A surface that mixes exposed strands with charged loops poses a double chemical problem: a binder must cover nonpolar side chains while finding partners for the polar groups it displaces from water. The target here is the UPF0235 protein COY05_03170 from an unclassified Candidatus Peregrinibacteria organism, and the binder is an antibody Fv, numbered sequentially along each chain. All structures and effects come from computation rather than experiment.

Target sequence: MTIDKKIIKISIPSSGYLRIKVIPKSQRTEITEILDDKENGPTYKIKIAAPAEKGKANATLIKFLSKELKIQTEKISIISGKTEHLKLVKISA

Starting design: VH: QVQLQQPGTELVKPGASVKLSCKASGYTFTKYYMHWVKQRPGQGLEWIGHIKVGNDNTNYNEKFKRMATLTVDKSSSTAYMQLSSLTSEDSAVYYCARGLLPLPGAMAYWGQGTSVTVSS VL: EIQMTQTTSSLSASLGDRVTISCRASQDIRMHLNWYQQKPDGTVKLLIYYAELLGSGVPSRFSGSGSGTDYSLTISNLEQEDIATYFCQQGYELPLTFGGGTKLEIK

Here is the predicted structure of the unmutated complex.
Amino acid sequence: MTIDKKIIKISIPSSGYLRIKVIPKSQRTEITEILDDKENGPTYKIKIAAPAEKGKANATLIKFLSKELKIQTEKISIISGKTEHLKLVKISA
Amino acid sequence: QVQLQQPGTELVKPGASVKLSCKASGYTFTKYYMHWVKQRPGQGLEWIGHIKVGNDNTNYNEKFKRMATLTVDKSSSTAYMQLSSLTSEDSAVYYCARGLLPLPGAMAYWGQGTSVTVSS
Amino acid sequence: EIQMTQTTSSLSASLGDRVTISCRASQDIRMHLNWYQQKPDGTVKLLIYYAELLGSGVPSRFSGSGSGTDYSLTISNLEQEDIATYFCQQGYELPLTFGGGTKLEIK
Repeated sequence: MTIDKKIIKISIPSSGYLRIKVIPKSQRTEITEILDDKENGPTYKIKIAAPAEKGKANATLIKFLSKELKIQTEKISIISGKTEHLKLVKISA
Repeated sequence: QVQLQQPGTELVKPGASVKLSCKASGYTFTKYYMHWVKQRPGQGLEWIGHIKVGNDNTNYNEKFKRMATLTVDKSSSTAYMQLSSLTSEDSAVYYCARGLLPLPGAMAYWGQGTSVTVSS
Repeated sequence: EIQMTQTTSSLSASLGDRVTISCRASQDIRMHLNWYQQKPDGTVKLLIYYAELLGSGVPSRFSGSGSGTDYSLTISNLEQEDIATYFCQQGYELPLTFGGGTKLEIK
């Protein structure tokens, strides 16, 4: 069985802020695309294997980013878009 | 490139209404909030309200709720603000401004403003 | 409703100076603080959002800082085109509110 999967790595900007578009209710949690936006810079599109219910998709996203970036979950904060698909996420030093 | 086009000047008689336009281009109109802001001559800025273009959901500053009505025409990518029962205190420049995502309370792009003069 | 205060209404500085403009919120606004530049012709540009992030196309000589109720805009290496009025604005809760503005002049 051939798995057609893109390998996308997150590059943390010097500002420490990531833009993330979340797709909930997915079979697995993975980064699927980088959307290039001249106005706002890159947005990472991430499928989340969690229900759309409040907090569950966000908690899964934080765990995924913690593993992907090899940082503690306490250093990852969803600053904006907690109830929206498009999120601003701060990675603390 | 994002642009918001507003007419430069409107002359209105006391007690009348005016409908101000803000034509958007260079972005997906339905994804963003459109804000409206008042500035009286030599004074600061007052937020009137905003509309989420995609679903017509509006929020108003209570100070303006009885006189301002926000609408959009998605087919022409134009936002509107109707101001009713105008008095001389309503003479001001009125800006439209597009919100930022995912922080819609930040006003990323502004129109040039429409100068409304209320006089007999 | 959250009141935003810019106690300095006008400020004079020389070309090349480092200038700091202050803004205070009547309550904690959790970094939801934006800065705008209004040129003399009335044009308005977003400079800083979320207290510290640069708006699109904004030169790096502009920076923002602060937290809680106290915020600042800094302009390093002041240039002639920086003659403008600067407004802070909170995006934390409705109604959105602005500071009274700080007019910057070159002496």

In the starting model, heavy-chain Leu101, Pro102 and Leu103 lie across target Ser80, Leu86, Lys87 and Leu88, while Arg98 and Tyr109 meet target Glu39. The light-chain CDR-L2 loop gathers around target Tyr17. This design is the initial running best.

Bearing heavy-chain L103I+Y109K, the binder is predicted to bind less strongly. In CDR-H3, Leu103 rests against target Ser80 and Leu88, whereas isoleucine, which branches nearer the backbone, keeps only Leu88. Lys109 touches target Glu39, as the tyrosine does, but forms no salt bridge. Light-chain Ser56 gains contact with Glu39, apparently without compensating.

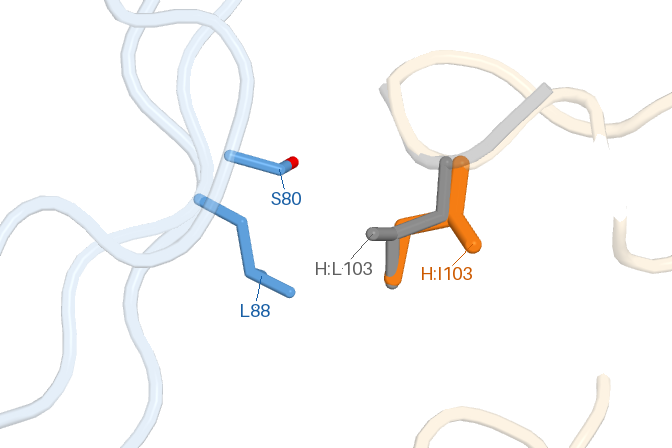
Heavy-chain L103I beside target Ser80 and Leu88, with the old side chain gray, the new one orange and target residues blue. In every panel, a dashed line is a polar contact in that particular model; a bond that most other predictions lack is treated as absent in the text.

Against the running best, the variant with heavy-chain L100I+L101G and light-chain S56R is computed to bind far more weakly. Leu100 and Ser56 only graze the target near Glu39, but Leu101 covers target Leu86 and hydrogen-bonds through its backbone to Arg19. Glycine removes that cover and may loosen the loop. The variant has no reliable docked structure, so its new contacts are unknown.

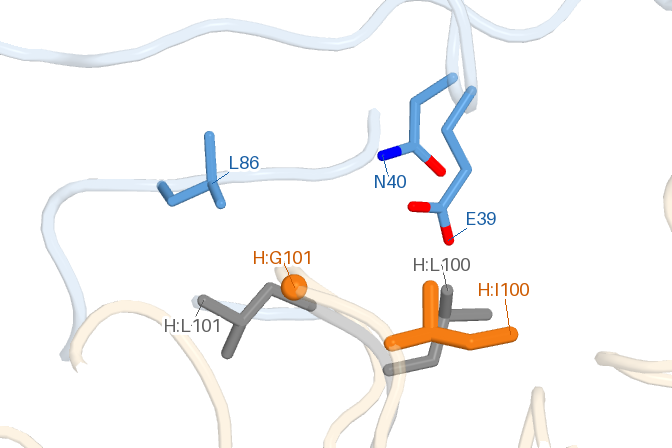
Heavy-chain L100I+L101G near target Glu39, Asn40 and Leu86.

With the running best as the baseline, heavy-chain L101F+P102R+Y109H with light-chain Y50R sharply lowers predicted affinity. Pro102 fits against target Leu86, Lys87 and Leu88, and Tyr50 against Tyr17 and Ile79. Two arginines would bring charge onto these largely nonpolar patches, a plausible cost, although the complex is too uncertain to separate the four changes.

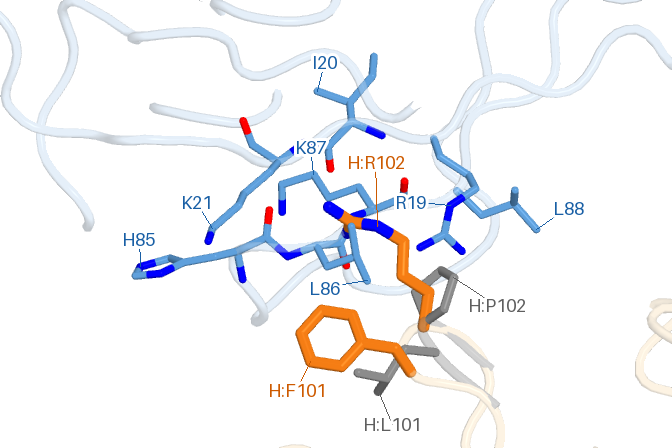
Heavy-chain L101F+P102R, overlaid on the earlier pose, near target Arg19, Leu86, Lys87 and Leu88.

With heavy-chain R98A+L100F+L101F and light-chain L53I, the modelled association seems to deteriorate greatly, leaving no dependable pose. Alanine cannot replace the salt bridge from Arg98 to target Glu39. Two bulky rings also enter CDR-H3, and the side chain at light-chain 53, which leans on target Tyr17, changes shape. Any of these could contribute.

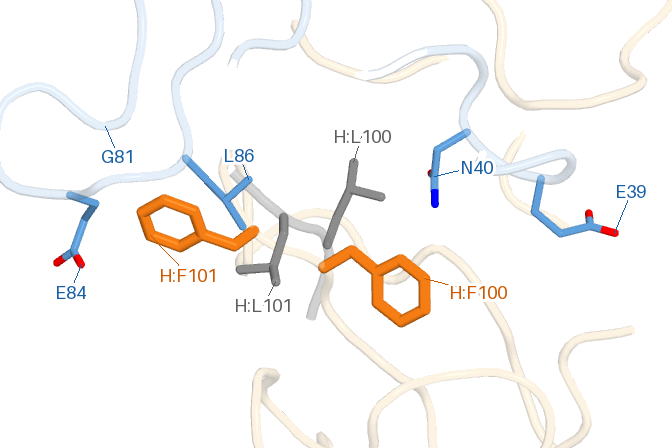
Heavy-chain L100F+L101F near target Glu39, Asn40 and Leu86.

The calculations indicate that heavy-chain P102I with light-chain L53F strongly disfavors complex formation. No credible binding mode emerges, though both positions stay hydrophobic. The ring of Pro102 restrains a backbone that hydrogen-bonds to target Ser80, and isoleucine may hold it less well. Phenylalanine may also be too large for the place of Leu53 beside target Tyr17.

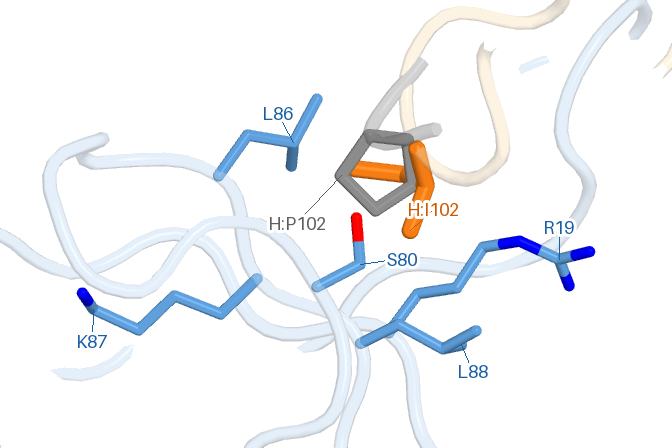
Heavy-chain P102I near target Ser80, Leu86, Lys87 and Leu88.

For heavy-chain R98K+L100P+P102E with light-chain L53F, affinity is estimated to be far lower than that of the running best. Lysine retains the charge of Arg98 but has less reach toward target Glu39. Proline appears at 100 and disappears at 102, probably reshaping CDR-H3, while a carboxylate is offered to target Leu86 and Leu88. The resulting placement is unresolved.

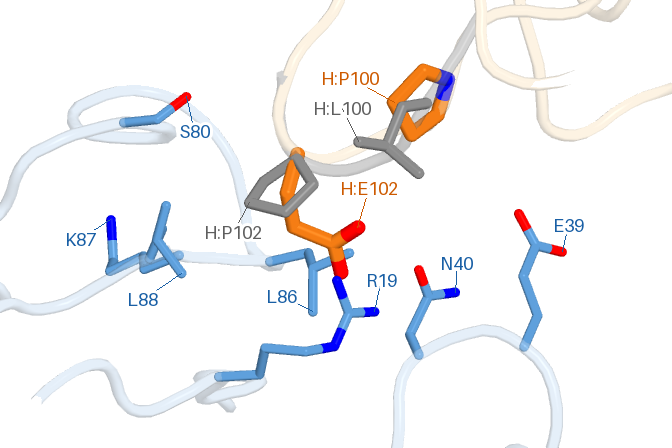
Heavy-chain L100P+P102E, overlaid on the earlier pose, near target Glu39, Asn40, Ser80 and Leu88.

Bearing heavy-chain L100K and light-chain R30K, the binder is predicted to bind more strongly. Like the leucine before it, Lys100 only brushes target Glu39 and Asn40, and light-chain position 30 has no lasting contact with either side chain. The contacts therefore do not explain the gain, although a positive charge near Glu39 is chemically reasonable. Both changes enter the running best.

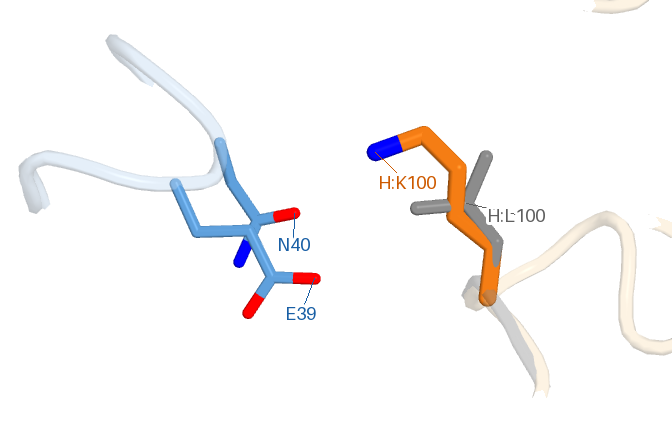
Heavy-chain L100K beside target Glu39 and Asn40.

Compared with this new running best, the variant with heavy-chain R98H+L101W+L103H and light-chain L53H is expected to bind much more weakly. Histidine, short and mostly neutral, is an unlikely substitute for Arg98 opposite target Glu39. It also adds polarity where leucines meet target Leu88 and Tyr17, while tryptophan may crowd the backbone bond to Arg19. No trustworthy pose is available to test these explanations.

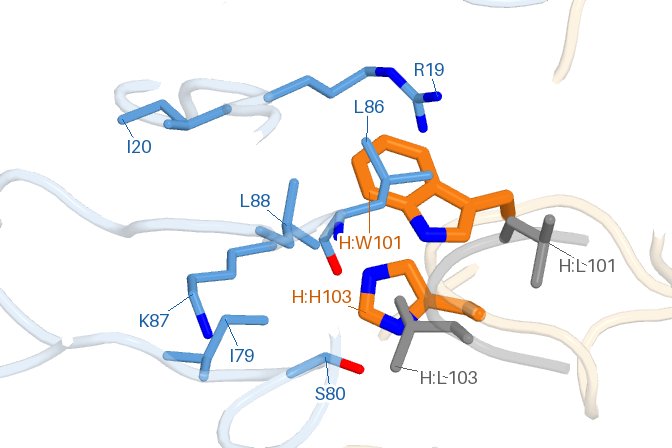
Heavy-chain L101W+L103H, overlaid on the earlier pose, near target Arg19, Ser80, Leu86 and Leu88.

Relative to the running best, heavy-chain R98F+L101A with light-chain E52D+L53F greatly lowers computed affinity and leaves the docking uncertain. Phe98 cannot pair with the charge of target Glu39. Light-chain Glu52 lies against target Tyr17, hydrogen-bonds to it and forms a salt bridge with Lys90. Aspartate, one methylene shorter, may be unable to reach both partners.

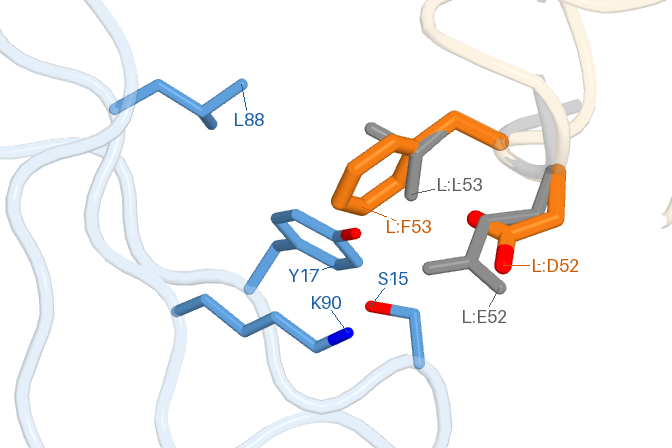
Light-chain E52D+L53F, overlaid on the earlier pose, near target Tyr17 and Lys90.

With heavy-chain Y32Q+K100R+L101G and light-chain L53M, predicted association seems to deteriorate severely. Tyr32 and Lys100 make only glancing contact near target Glu39. Glycine again frees the backbone that bonds to target Arg19, and flexible methionine replaces the leucine against Tyr17. Added mobility is a possible cause, but the variant yields no well-defined complex to examine.

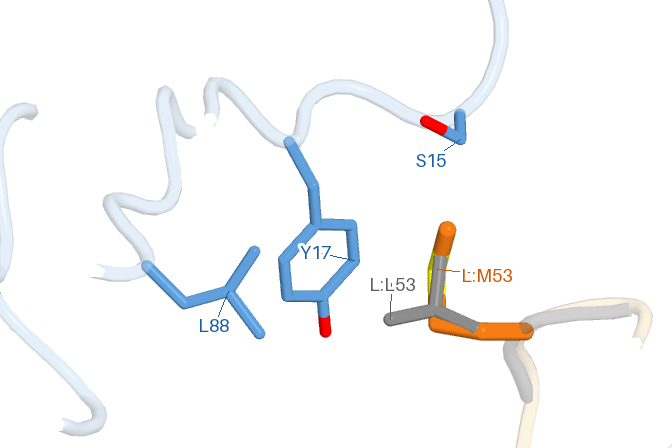
Light-chain L53M, overlaid on the earlier pose, near target Ser15, Tyr17 and Leu88.

In the calculations, heavy-chain P102T with light-chain Y50F heavily disfavors complex formation, and no convincing pose remains. Phenylalanine keeps the ring that faces target Tyr17 and Ile79, losing only a hydroxyl. Threonine gives up the proline's restraint and brings a polar group toward target Leu86 and Leu88. That is the larger chemical change, though the pair does not isolate it.

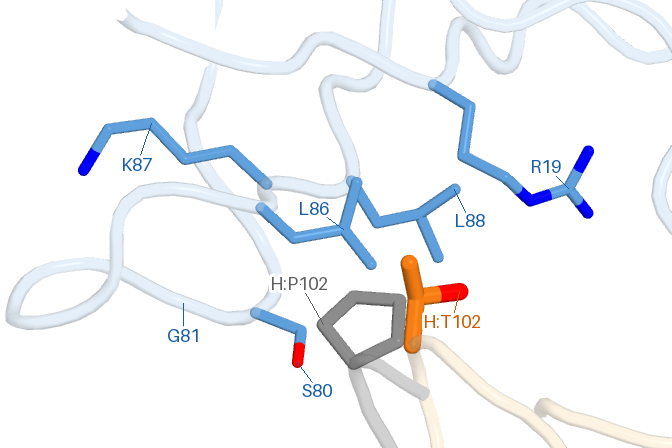
Heavy-chain P102T near target Ser80, Leu86, Lys87 and Leu88.

The affinity of the variant with heavy-chain L101G+P102F and light-chain K30E+L96S is estimated to fall far below that of the running best. Neither light-chain position has a steady target contact beforehand. Suspicion thus falls on CDR-H3, where glycine and a large aromatic replace the residues whose backbones bond to target Arg19 and Ser80. Their new positions cannot be assigned with confidence.

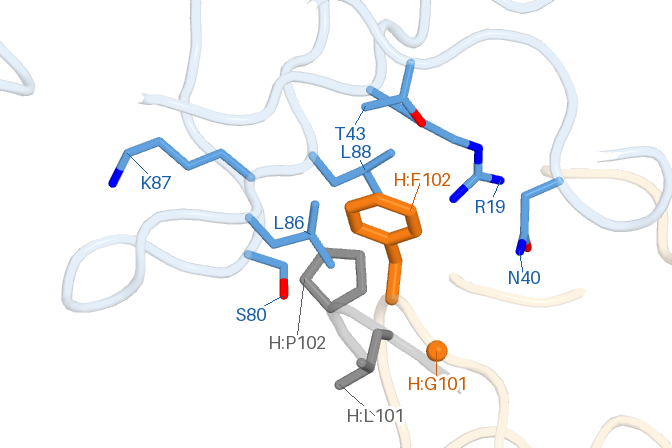
Heavy-chain L101G+P102F near target Arg19, Ser80, Leu86 and Leu88.

Bearing heavy-chain R98K and light-chain Y50V+E52F, the binder is predicted to bind much less strongly and lacks a settled pose. Valine offers target Tyr17 and Ile79 less surface than a ring does, and Phe52 can reproduce neither the hydrogen bond to Tyr17 nor the salt bridge to Lys90. Since positions 101 to 103 are untouched, preserving that heavy-chain segment appears insufficient by itself.

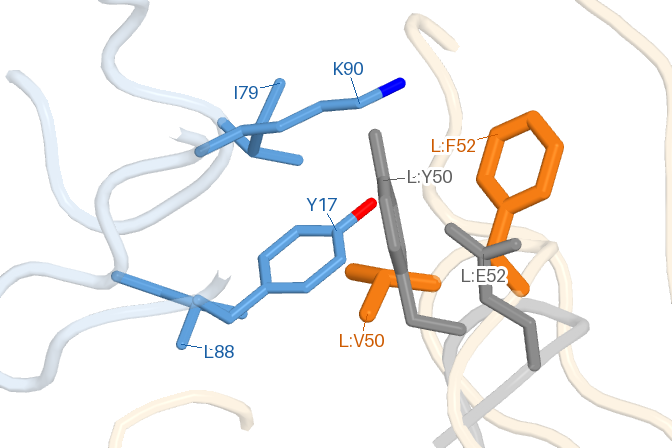
Light-chain Y50V+E52F near target Tyr17, Ile79 and Lys90.

Against the running best, the variant with heavy-chain K31S+K52R+L101P and light-chain Y50H is computed to bind more tightly. In CDR-H2, Arg52 forms a salt bridge with target Glu84, where lysine has no stable contact. Pro101 keeps the backbone bond to target Arg19 and touches Leu86, a contact that Leu101 no longer makes in the running best. His50 preserves ring packing on target Tyr17 and Ile79, and position 31 stays off the interface. The new ion pair and a stiffer loop are plausible contributors, and all four changes are carried forward.

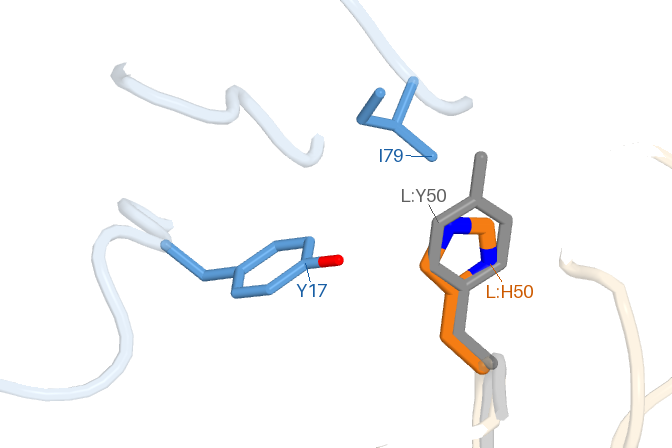
Light-chain Y50H beside target Tyr17 and Ile79.

With this running best as the baseline, heavy-chain N57D+A106V with light-chain Y92K raises predicted affinity. None of these positions, in CDR-H2, CDR-H3 and CDR-L3 respectively, touches the target consistently before or after. Any effect on loop shape or charge distribution is conjecture, since the contacts offer no explanation. All three changes join the running best.

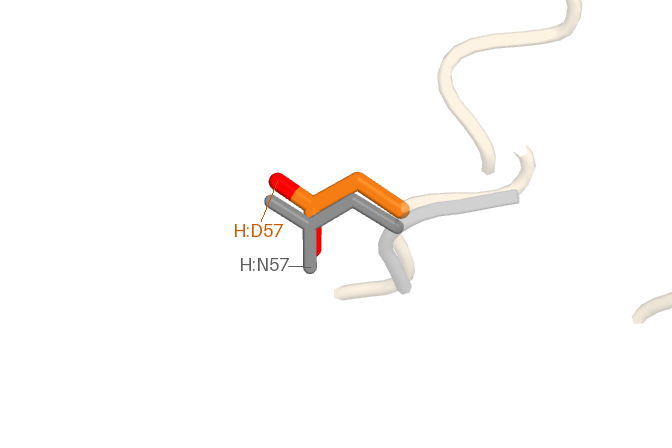
Heavy-chain N57D, with no target residue close enough to be drawn.

With heavy-chain R52Q+P102I and light-chain E52L, the modelled association seems to deteriorate drastically, and the binding orientation becomes uncertain. Neutral side chains replace the salt-bridge partners of both target Glu84 and Lys90. Isoleucine also displaces the proline that fits between target Ser80 and Leu88, so three separate attachments are altered at once.

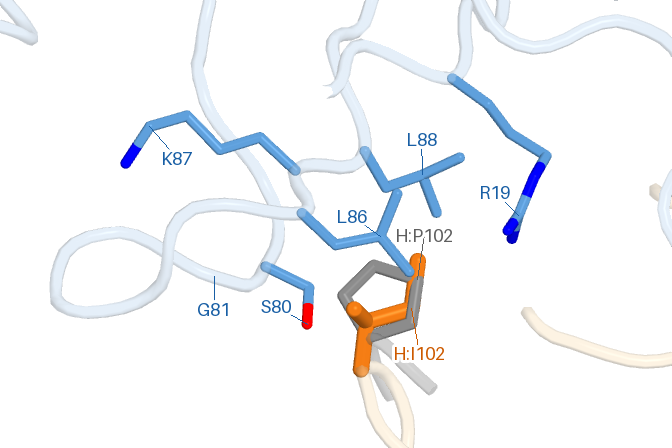
Heavy-chain P102I near target Ser80, Leu86, Lys87 and Leu88.

The calculations indicate that heavy-chain P102T+L103F strongly disfavors complex formation. Pro102 and Leu103 together cover target Ser80 and Leu88. A less constrained threonine followed by a bulkier ring probably spoils this fit, although no reliable structure shows how.

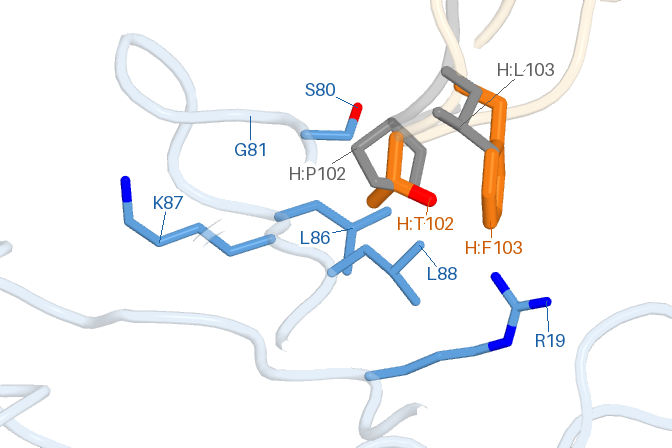
Heavy-chain P102T+L103F near target Ser80, Leu86, Lys87 and Leu88.

The best design overall carries heavy-chain K31S+K52R+N57D+L100K+L101P+A106V and light-chain R30K+Y50H+Y92K. It is predicted to bind far better than the starting design, with a confidently modelled interface. In that model, heavy-chain Lys100 forms a salt bridge with target Glu39 and a hydrogen bond with Asn40, while Pro101 retains its bond to Arg19 without steady packing on Leu86.

Final design: VH: QVQLQQPGTELVKPGASVKLSCKASGYTFTSYYMHWVKQRPGQGLEWIGHIRVGNDDTNYNEKFKRMATLTVDKSSSTAYMQLSSLTSEDSAVYYCARGKPPLPGVMAYWGQGTSVTVSS VL: EIQMTQTTSSLSASLGDRVTISCRASQDIKMHLNWYQQKPDGTVKLLIYHAELLGSGVPSRFSGSGSGTDYSLTISNLEQEDIATYFCQQGKELPLTFGGGTKLEIK

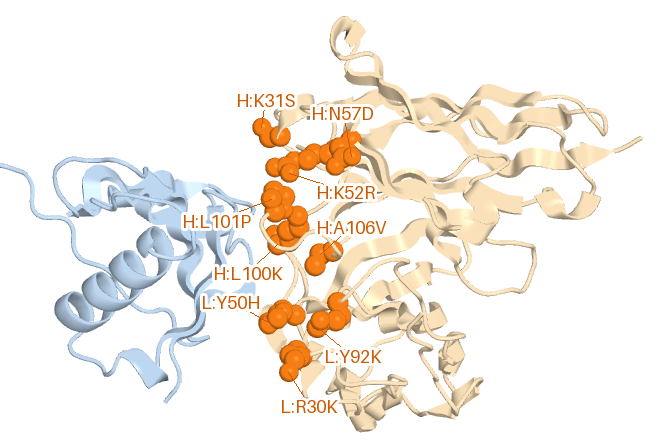
The whole final complex, with the target pale blue, the binder pale orange and side chains that differ from the start as orange spheres.

For this target, the predictions favor a compact, restrained CDR-H3 across the strands. Heavy-chain Pro101 and Pro102 present backbone carbonyls to target Arg19 and Ser80, and Pro102 and Leu103 cover the patch around Leu88. The target's acidic loops are best met by long, positive heavy-chain side chains: Arg98 and Lys100 at Glu39, with Tyr109 alongside, and Arg52 at Glu84. On the light chain, the favored arrangement around target Tyr17 is a histidine or tyrosine ring at 50, leucine at 53, and a glutamate at 52 that also reaches Lys90.

The predictions argue against replacing heavy-chain Pro102, Arg98 or Leu103, placing glycine or a large aromatic at heavy-chain 101, and altering light-chain Glu52 or Leu53. Because every variant combines several changes, these preferences describe a recurring pattern and do not establish the contribution of any single residue.